# A nanobody against a Halostella copper-binding protein

The target is a plastocyanin/azurin family copper-binding protein from Halostella.

Target sequence: MPRRRAFLSAAVVGVTGFSGCTGLLGTGDSSEPDGNVVELTGTNEFNPDEMTVQTGTTVTWEWTSPNHNIVVDSQPDDADWDGHEQIESSGHTYEHTFTVAGQYDYYCKPHQSTGMTGTIHVEEGEEEQEE

Starting nanobody, numbered sequentially along the chain: QVQLQESGGGLVQAGGSLRLSCAASRSDVIIWNANWYRQPPGMQRELVATINNEDGTDYADSVKGRFTISRDRARNTVYLQMNSLKPEDTGVYYCNADVLDLSIRLFSNYWGQGTQVTVSS

The predicted pose of the binder on its target:
Amino acid sequence: MPRRRAFLSAAVVGVTGFSGCTGLLGTGDSSEPDGNVVELTGTNEFNPDEMTVQTGTTVTWEWTSPNHNIVVDSQPDDADWDGHEQIESSGHTYEHTFTVAGQYDYYCKPHQSTGMTGTIHVEEGEEEQEE
Amino acid sequence: QVQLQESGGGLVQAGGSLRLSCAASRSDVIIWNANWYRQPPGMQRELVATINNEDGTDYADSVKGRFTISRDRARNTVYLQMNSLKPEDTGVYYCNADVLDLSIRLFSNYWGQGTQVTVSS
Repeated sequence: MPRRRAFLSAAVVGVTGFSGCTGLLGTGDSSEPDGNVVELTGTNEFNPDEMTVQTGTTVTWEWTSPNHNIVVDSQPDDADWDGHEQIESSGHTYEHTFTVAGQYDYYCKPHQSTGMTGTIHVEEGEEEQEE
Repeated sequence: QVQLQESGGGLVQAGGSLRLSCAASRSDVIIWNANWYRQPPGMQRELVATINNEDGTDYADSVKGRFTISRDRARNTVYLQMNSLKPEDTGVYYCNADVLDLSIRLFSNYWGQGTQVTVSS
């Protein structure tokens, strides 16, 4: 059911209110509603399968089903994300903090040929502008 | 600690057939995606055939219609059936595979030691 465009389209829509509910305003605080959590589901999907965060954001992957890992398919030249290649089961969590802007494509090796793939878009973090 | 072992190579006349096998040295590993490569005399190693874990296959143009890659999951073995062999098929054939090691729950890629195929005219 989750659609990739739901997360990307939020990038164009202005922030409505002080507490955003989208990954576009990620803060690196993985325990809050900013949407920096990716579930590895029982239907063999990353959910969301596409997320946009800013540099410095920590993303948390949560296994809610068995037999998944995280293998990096492509990433920016300066990045050194290793993924999490050990196969894990329900209840496992893994975190990574993204510091290099760009697109990170990844997949679950056991379920690659059935389409278990994901993308993290990392944008340069915003600074206070008016200087 | 995992070794891939090829077998089934040998000398055959042009037009003949051979079946190569690739098996893992341990019973607690699973061959996942697998490939056959060959190295002709004096040349670089080249890809011949691939099989993924969904049994999707692909072939080099030079062997399409003559070679078939397959697997037997119960025996954890990958095969290359080579029909209508030509002298140009001569070379050392290598198995290459992603292997899931169940004891440590990790994939790793391994190469076999190779098996010689010689096709005489």

All structures and binding outcomes described here come from computation, and none has been measured.

## CDR3 and its neighbouring loops

The first trial makes L100A/R105N in the starting nanobody, which serves as the reference until a better design replaces it. L100 only grazes target I87. R105 packs against I87, hydrogen-bonds to its backbone and forms a salt bridge with target E88. With these changes swapped in, the nanobody ends up a far weaker predicted binder. No reliable pose emerges. Asparagine lacks arginine's reach and charge, a plausible cause, although L100A may contribute.

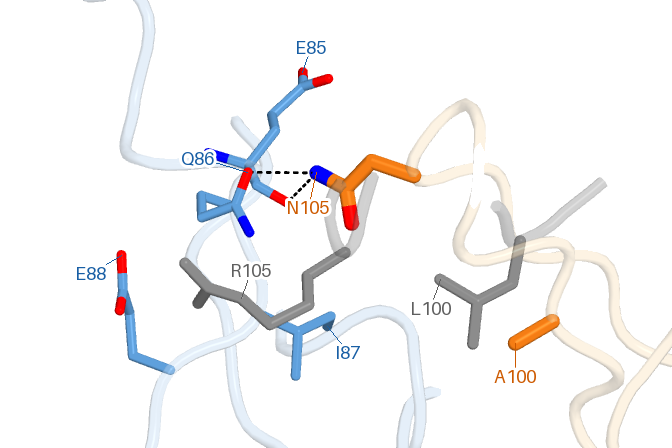
R105N and L100A near target E85, Q86, I87 and E88, with old side chains gray, new ones orange and target residues blue. In every panel, a dashed line is a polar contact in that particular model; a bond that most other predictions lack is treated as absent in the text.

The second trial, W32E/R105L, replaces the same arginine along with the CDR1 tryptophan that rests on target P110. Relative to the reference, predicted binding deteriorates sharply, and the nanobody cannot be placed with confidence. Leucine cannot pair with target E88, and glutamate offers the proline no aromatic face, so either loss could be responsible.

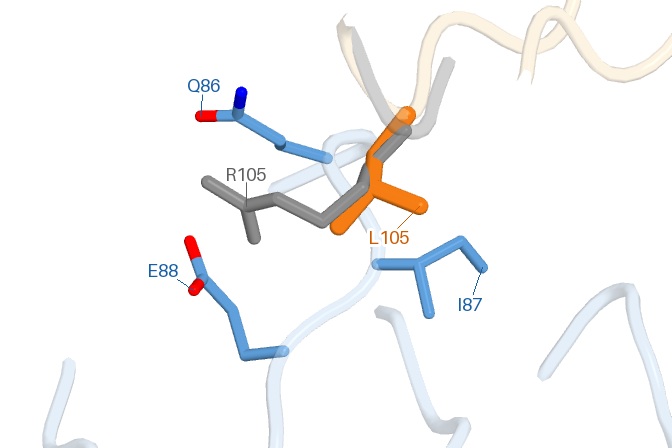
R105L near target Q86, I87 and E88, with the variant laid onto the reference pose.

In the third trial, D98Y/L106Q alters an aspartate that packs and forms a salt bridge with target K109, and a leucine that lies against target E85 and Q86. The calculations indicate that the pair strongly disfavors complex formation. They give no dependable structure, so the lost charge pairing and the altered packing both remain possible causes.

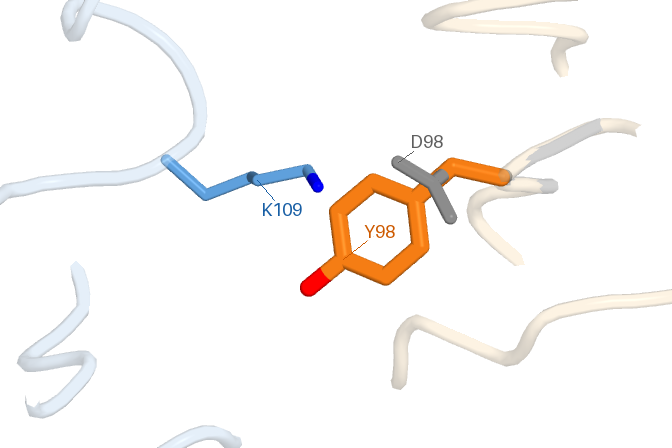
D98Y beside target K109, with the variant laid onto the reference pose.

The fourth trial, N33T/D98L, changes that aspartate together with N33, which only brushes target K109. As a variant of the reference, this is a much weaker predicted binder, with no settled pose. Both replacements of D98 remove a negative charge beside the lysine, suggesting that the charge matters, though neither is tested alone.

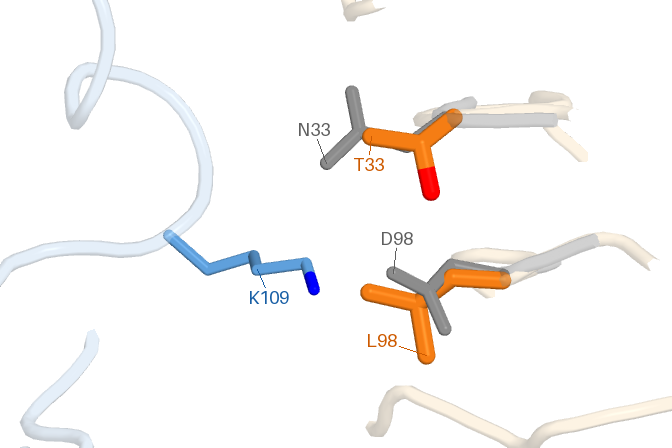
D98L and N33T beside target K109, with the variant laid onto the reference pose.

The fifth trial is E54T/R105N. E54, in CDR2, packs against target S113 and hydrogen-bonds to it, while R105 holds target I87 and E88. In sum, the prediction is a setback, though a smaller one than before. The binding geometry is uncertain, and contacts cannot explain why this pairing with R105N costs less than the first.

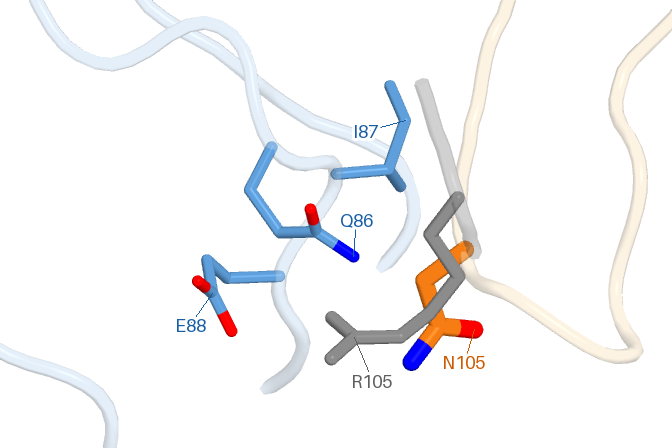
R105N near target Q86, I87 and E88.

The sixth trial, D28N/R105G, removes the arginine side chain from target I87 and E88 and alters a CDR1 residue with no lasting target contact. With both swapped in, the nanobody is predicted to bind far more weakly, and no convincing complex results. Glycine gives up the salt bridge and may loosen the backbone that pairs with target I87. Every variant lacking R105 fares worse, which points to the arginine without isolating it.

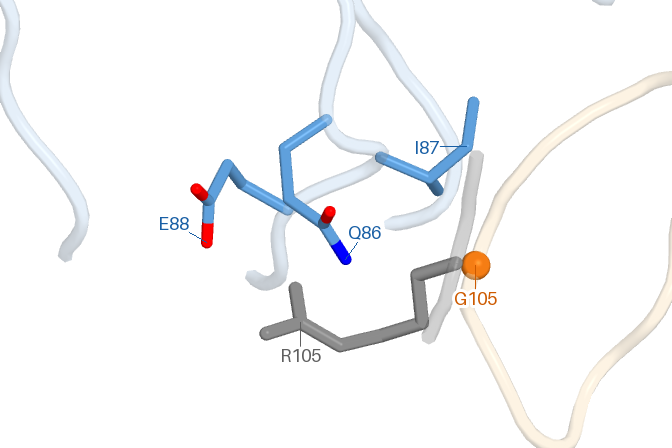
R105G near target Q86, I87 and E88.

The seventh trial makes the single change I104L, at a CDR3 residue that forms a backbone hydrogen bond with target Q86. Relative to the reference, predicted binding improves, and I104L is carried forward. Leucine keeps the same hydrogen bond, so that contact does not explain the gain.

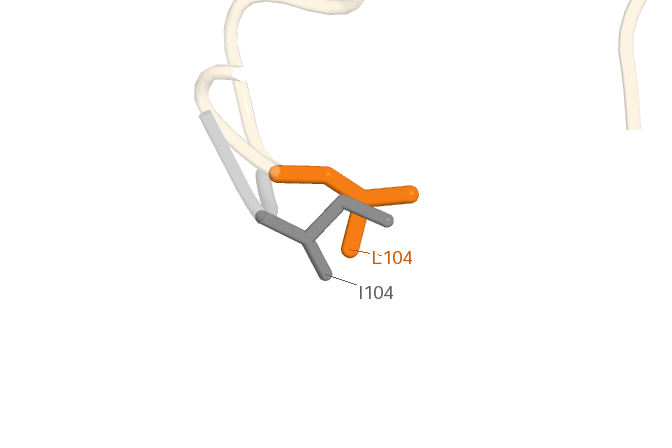
I104L, with no target residue close enough to be drawn.

## Around target K109 and P110

The eighth trial is N52Y/F107Y. N52 lightly touches target S113, while F107 in the current reference nestles against target I87, K109 and P110. The calculations indicate that these changes strongly disfavor the complex, leaving no trustworthy pose. An added hydroxyl may suit the largely nonpolar surroundings of F107 poorly, or a bulky ring at binder position 52 may crowd the interface.

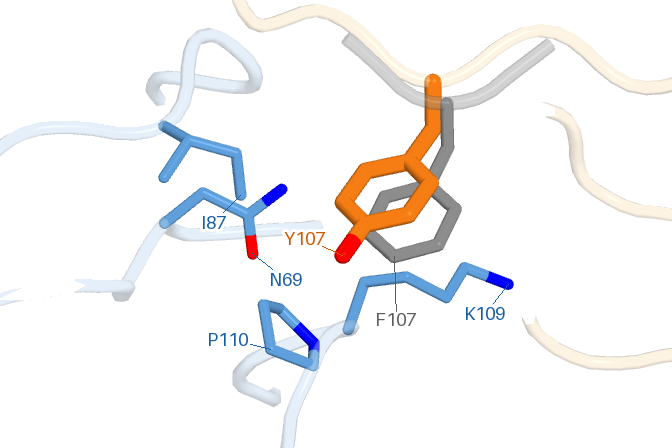
F107Y among target N69, I87, K109 and P110.

The ninth trial, N33D/S108K, changes the asparagine at the edge of target K109 and a CDR3 serine with no steady partner. As a variant of the reference, it is a stronger predicted binder, and both changes are kept. D33 forms a salt bridge with target K109, whereas K108 finds no lasting contact. A second carboxylate for the lysine is the likeliest explanation, but an indirect effect of S108K cannot be excluded.

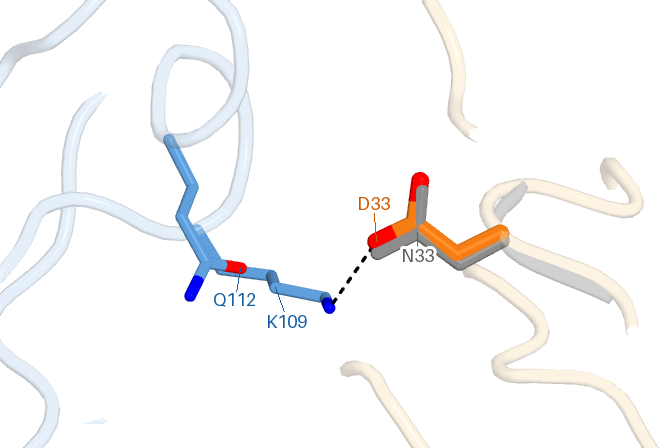
N33D near target K109 and Q112.

## Contacts with target S113, T114 and I87

The tenth trial, E54Q, removes the charge from a residue that now packs against target S113 and T114. The computed result amounts to a neutral change, and the reference stays. Q54 keeps both contacts, while binder R105 gains a backbone hydrogen bond to target Q86 and loses its packing on I87. Position 54 apparently does not need a negative charge.

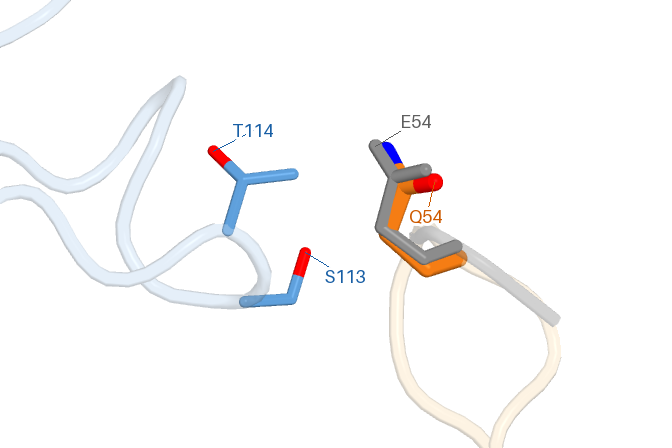
E54Q beside target S113 and T114.

The eleventh trial, L100Y, enlarges the side chain that skims target I87. Swap in tyrosine and the nanobody is expected to bind much like the reference, so L100 stays. The ring does pack against I87, which shows that added contact need not bring a predicted gain.

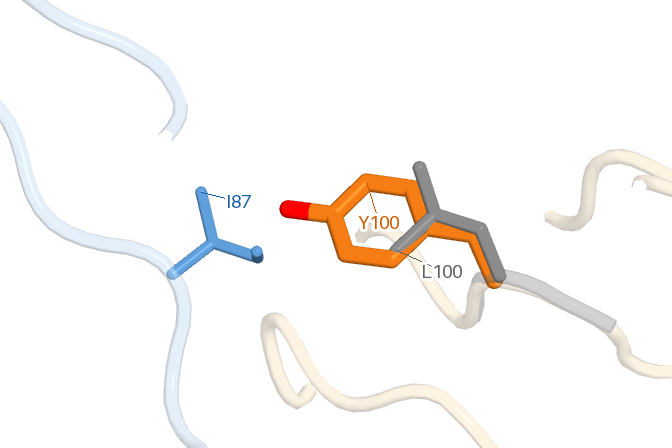
L100Y beside target I87.

The twelfth trial, D33S/F107Y, changes one salt-bridge partner of target K109 and the ring lying on target I87, K109 and P110. Relative to the reference, modelled binding deteriorates greatly. S33 has no stable contact, while Y107 keeps the same neighbours as phenylalanine. The lost salt bridge is a likely cause, but both variants carrying F107Y fare badly, so the hydroxyl may also have a cost.

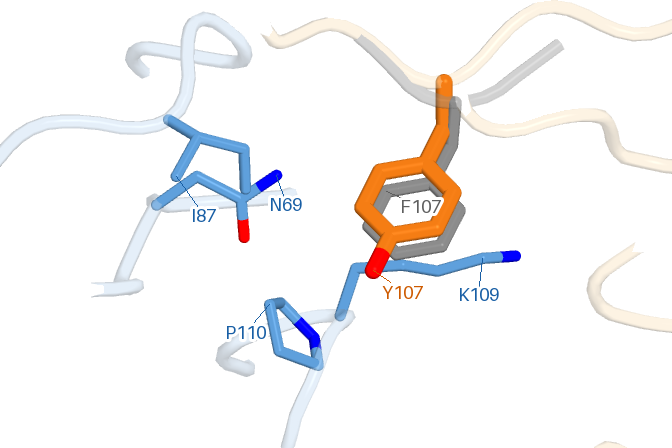
F107Y among target N69, I87, K109 and P110.

## CDR2 and binder positions 32 and 104

The thirteenth trial makes N53D/G56S in CDR2. N53 barely reaches target S113, and G56 has no persistent contact. The calculations indicate that the pair favors complex formation, and this design becomes the reference. D53 hydrogen-bonds to target S113, while S56 remains without a partner. A carboxylate is a good acceptor for a serine hydroxyl, which may account for the gain.

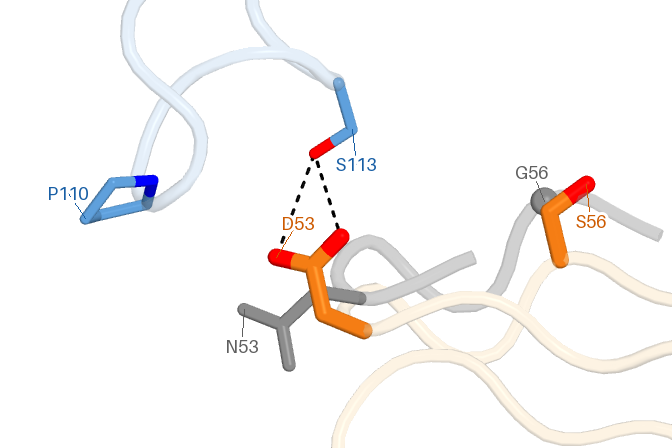
N53D and G56S, with target P110 and S113.

The fourteenth trial, W32Y/D53T, changes the ring on target P110 and the aspartate bonded to target S113. As a variant of the reference, it is a far weaker predicted binder. Y32 packs against target P110 and H111, and T53 only grazes P110 and T114. Binder D33 and D98 both lose their salt bridges to target K109, and D98 also loses its packing there. Instead, D33 bonds to target S113 and L100 meets target N67. The nanobody seems to shift, gaining contacts that do not repay the loss of the lysine.

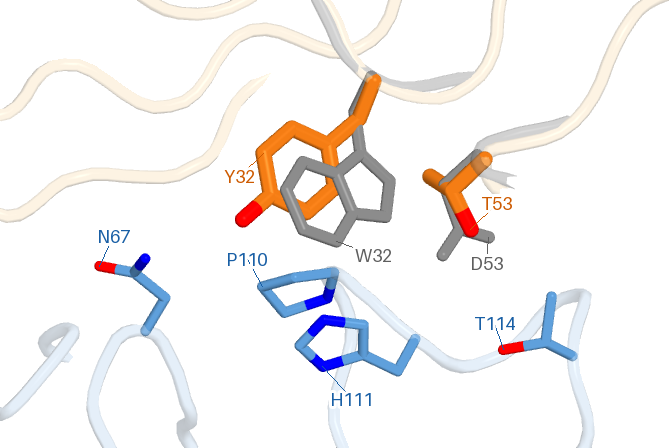
W32Y and D53T near target N67, P110, H111 and T114, with the old binder laid onto the new pose.

The fifteenth trial, W32F/L104D, alters the tryptophan on target P110 and the leucine with a backbone bond to target Q86. In sum, the prediction is a large setback. Both contacts survive, so they leave the result unexplained. The smaller ring may cover the proline less well, or the new negative charge may be unwelcome near target E85 and E88.

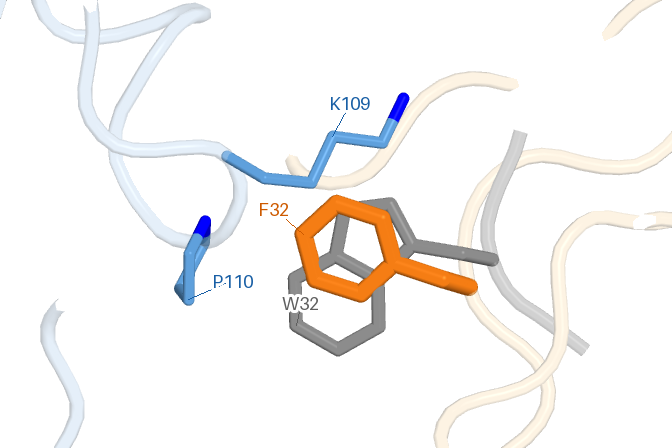
W32F near target K109 and P110.

The sixteenth trial, S56G/L104T, restores glycine at a position with no steady contact and again replaces the leucine bonded to target Q86. With these swapped in, predicted binding ends up about level with the reference, which is retained. T104 keeps the backbone bond, and G56 has no regular partner. Unless the two changes offset each other, position 104 tolerates a small polar residue, and the earlier CDR2 gain owes more to N53D than to G56S.

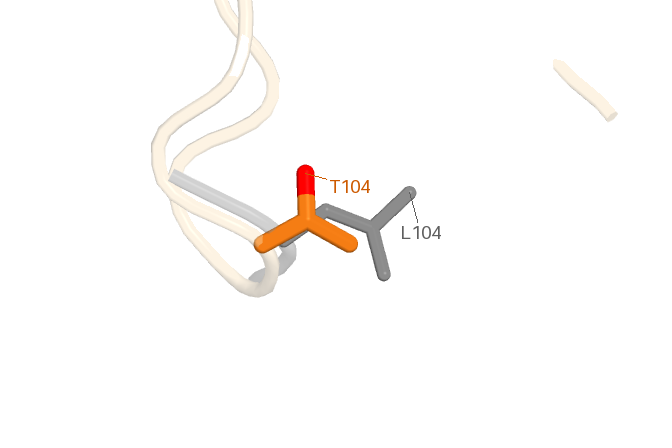
L104T, with the old binder laid onto the new pose and no target residue close enough to be drawn.

## The interface as a whole

The best design carries N33D/N53D/G56S/I104L/S108K. It is predicted to bind far better than the starting nanobody, and its interface is modelled with confidence.

Final sequence: QVQLQESGGGLVQAGGSLRLSCAASRSDVIIWDANWYRQPPGMQRELVATINDEDSTDYADSVKGRFTISRDRARNTVYLQMNSLKPEDTGVYYCNADVLDLSLRLFKNYWGQGTQVTVSS

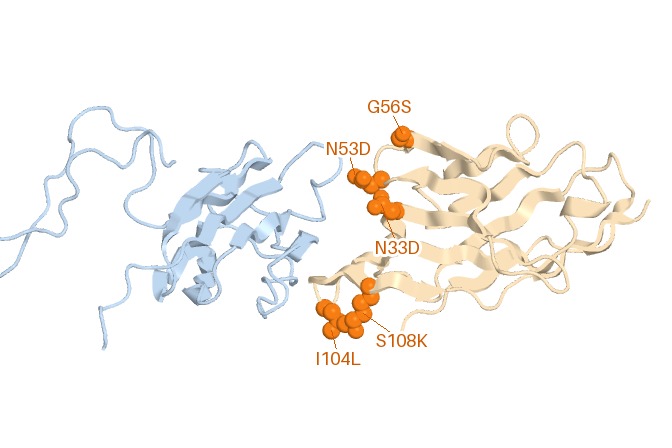
The whole final complex, with the target pale blue, the binder pale orange and side chains that differ from the start as orange spheres.

The predictions favor a binder that matches the opposite charges of two target loop segments. Along target E85 to E88, they favor R105 for its salt bridge and backbone hydrogen bonds, with L106 packing alongside. At target K109, they favor carboxylates at binder positions 33 and 98, with the aromatic rings of W32 and F107 against neighbouring target P110. An acceptor such as D53 appears to suit target S113.

Elsewhere on the binder, glutamine is tolerated at 54 and tyrosine at 100. At 104, leucine is preferred to isoleucine, and threonine seems acceptable. The predictions argue against replacing R105, removing either acidic partner of target K109, shrinking W32, adding a hydroxyl to F107 or placing aspartate at 104. Each of these cautions rests on paired changes, and the case is best supported for R105, where the loss recurs with several different partners.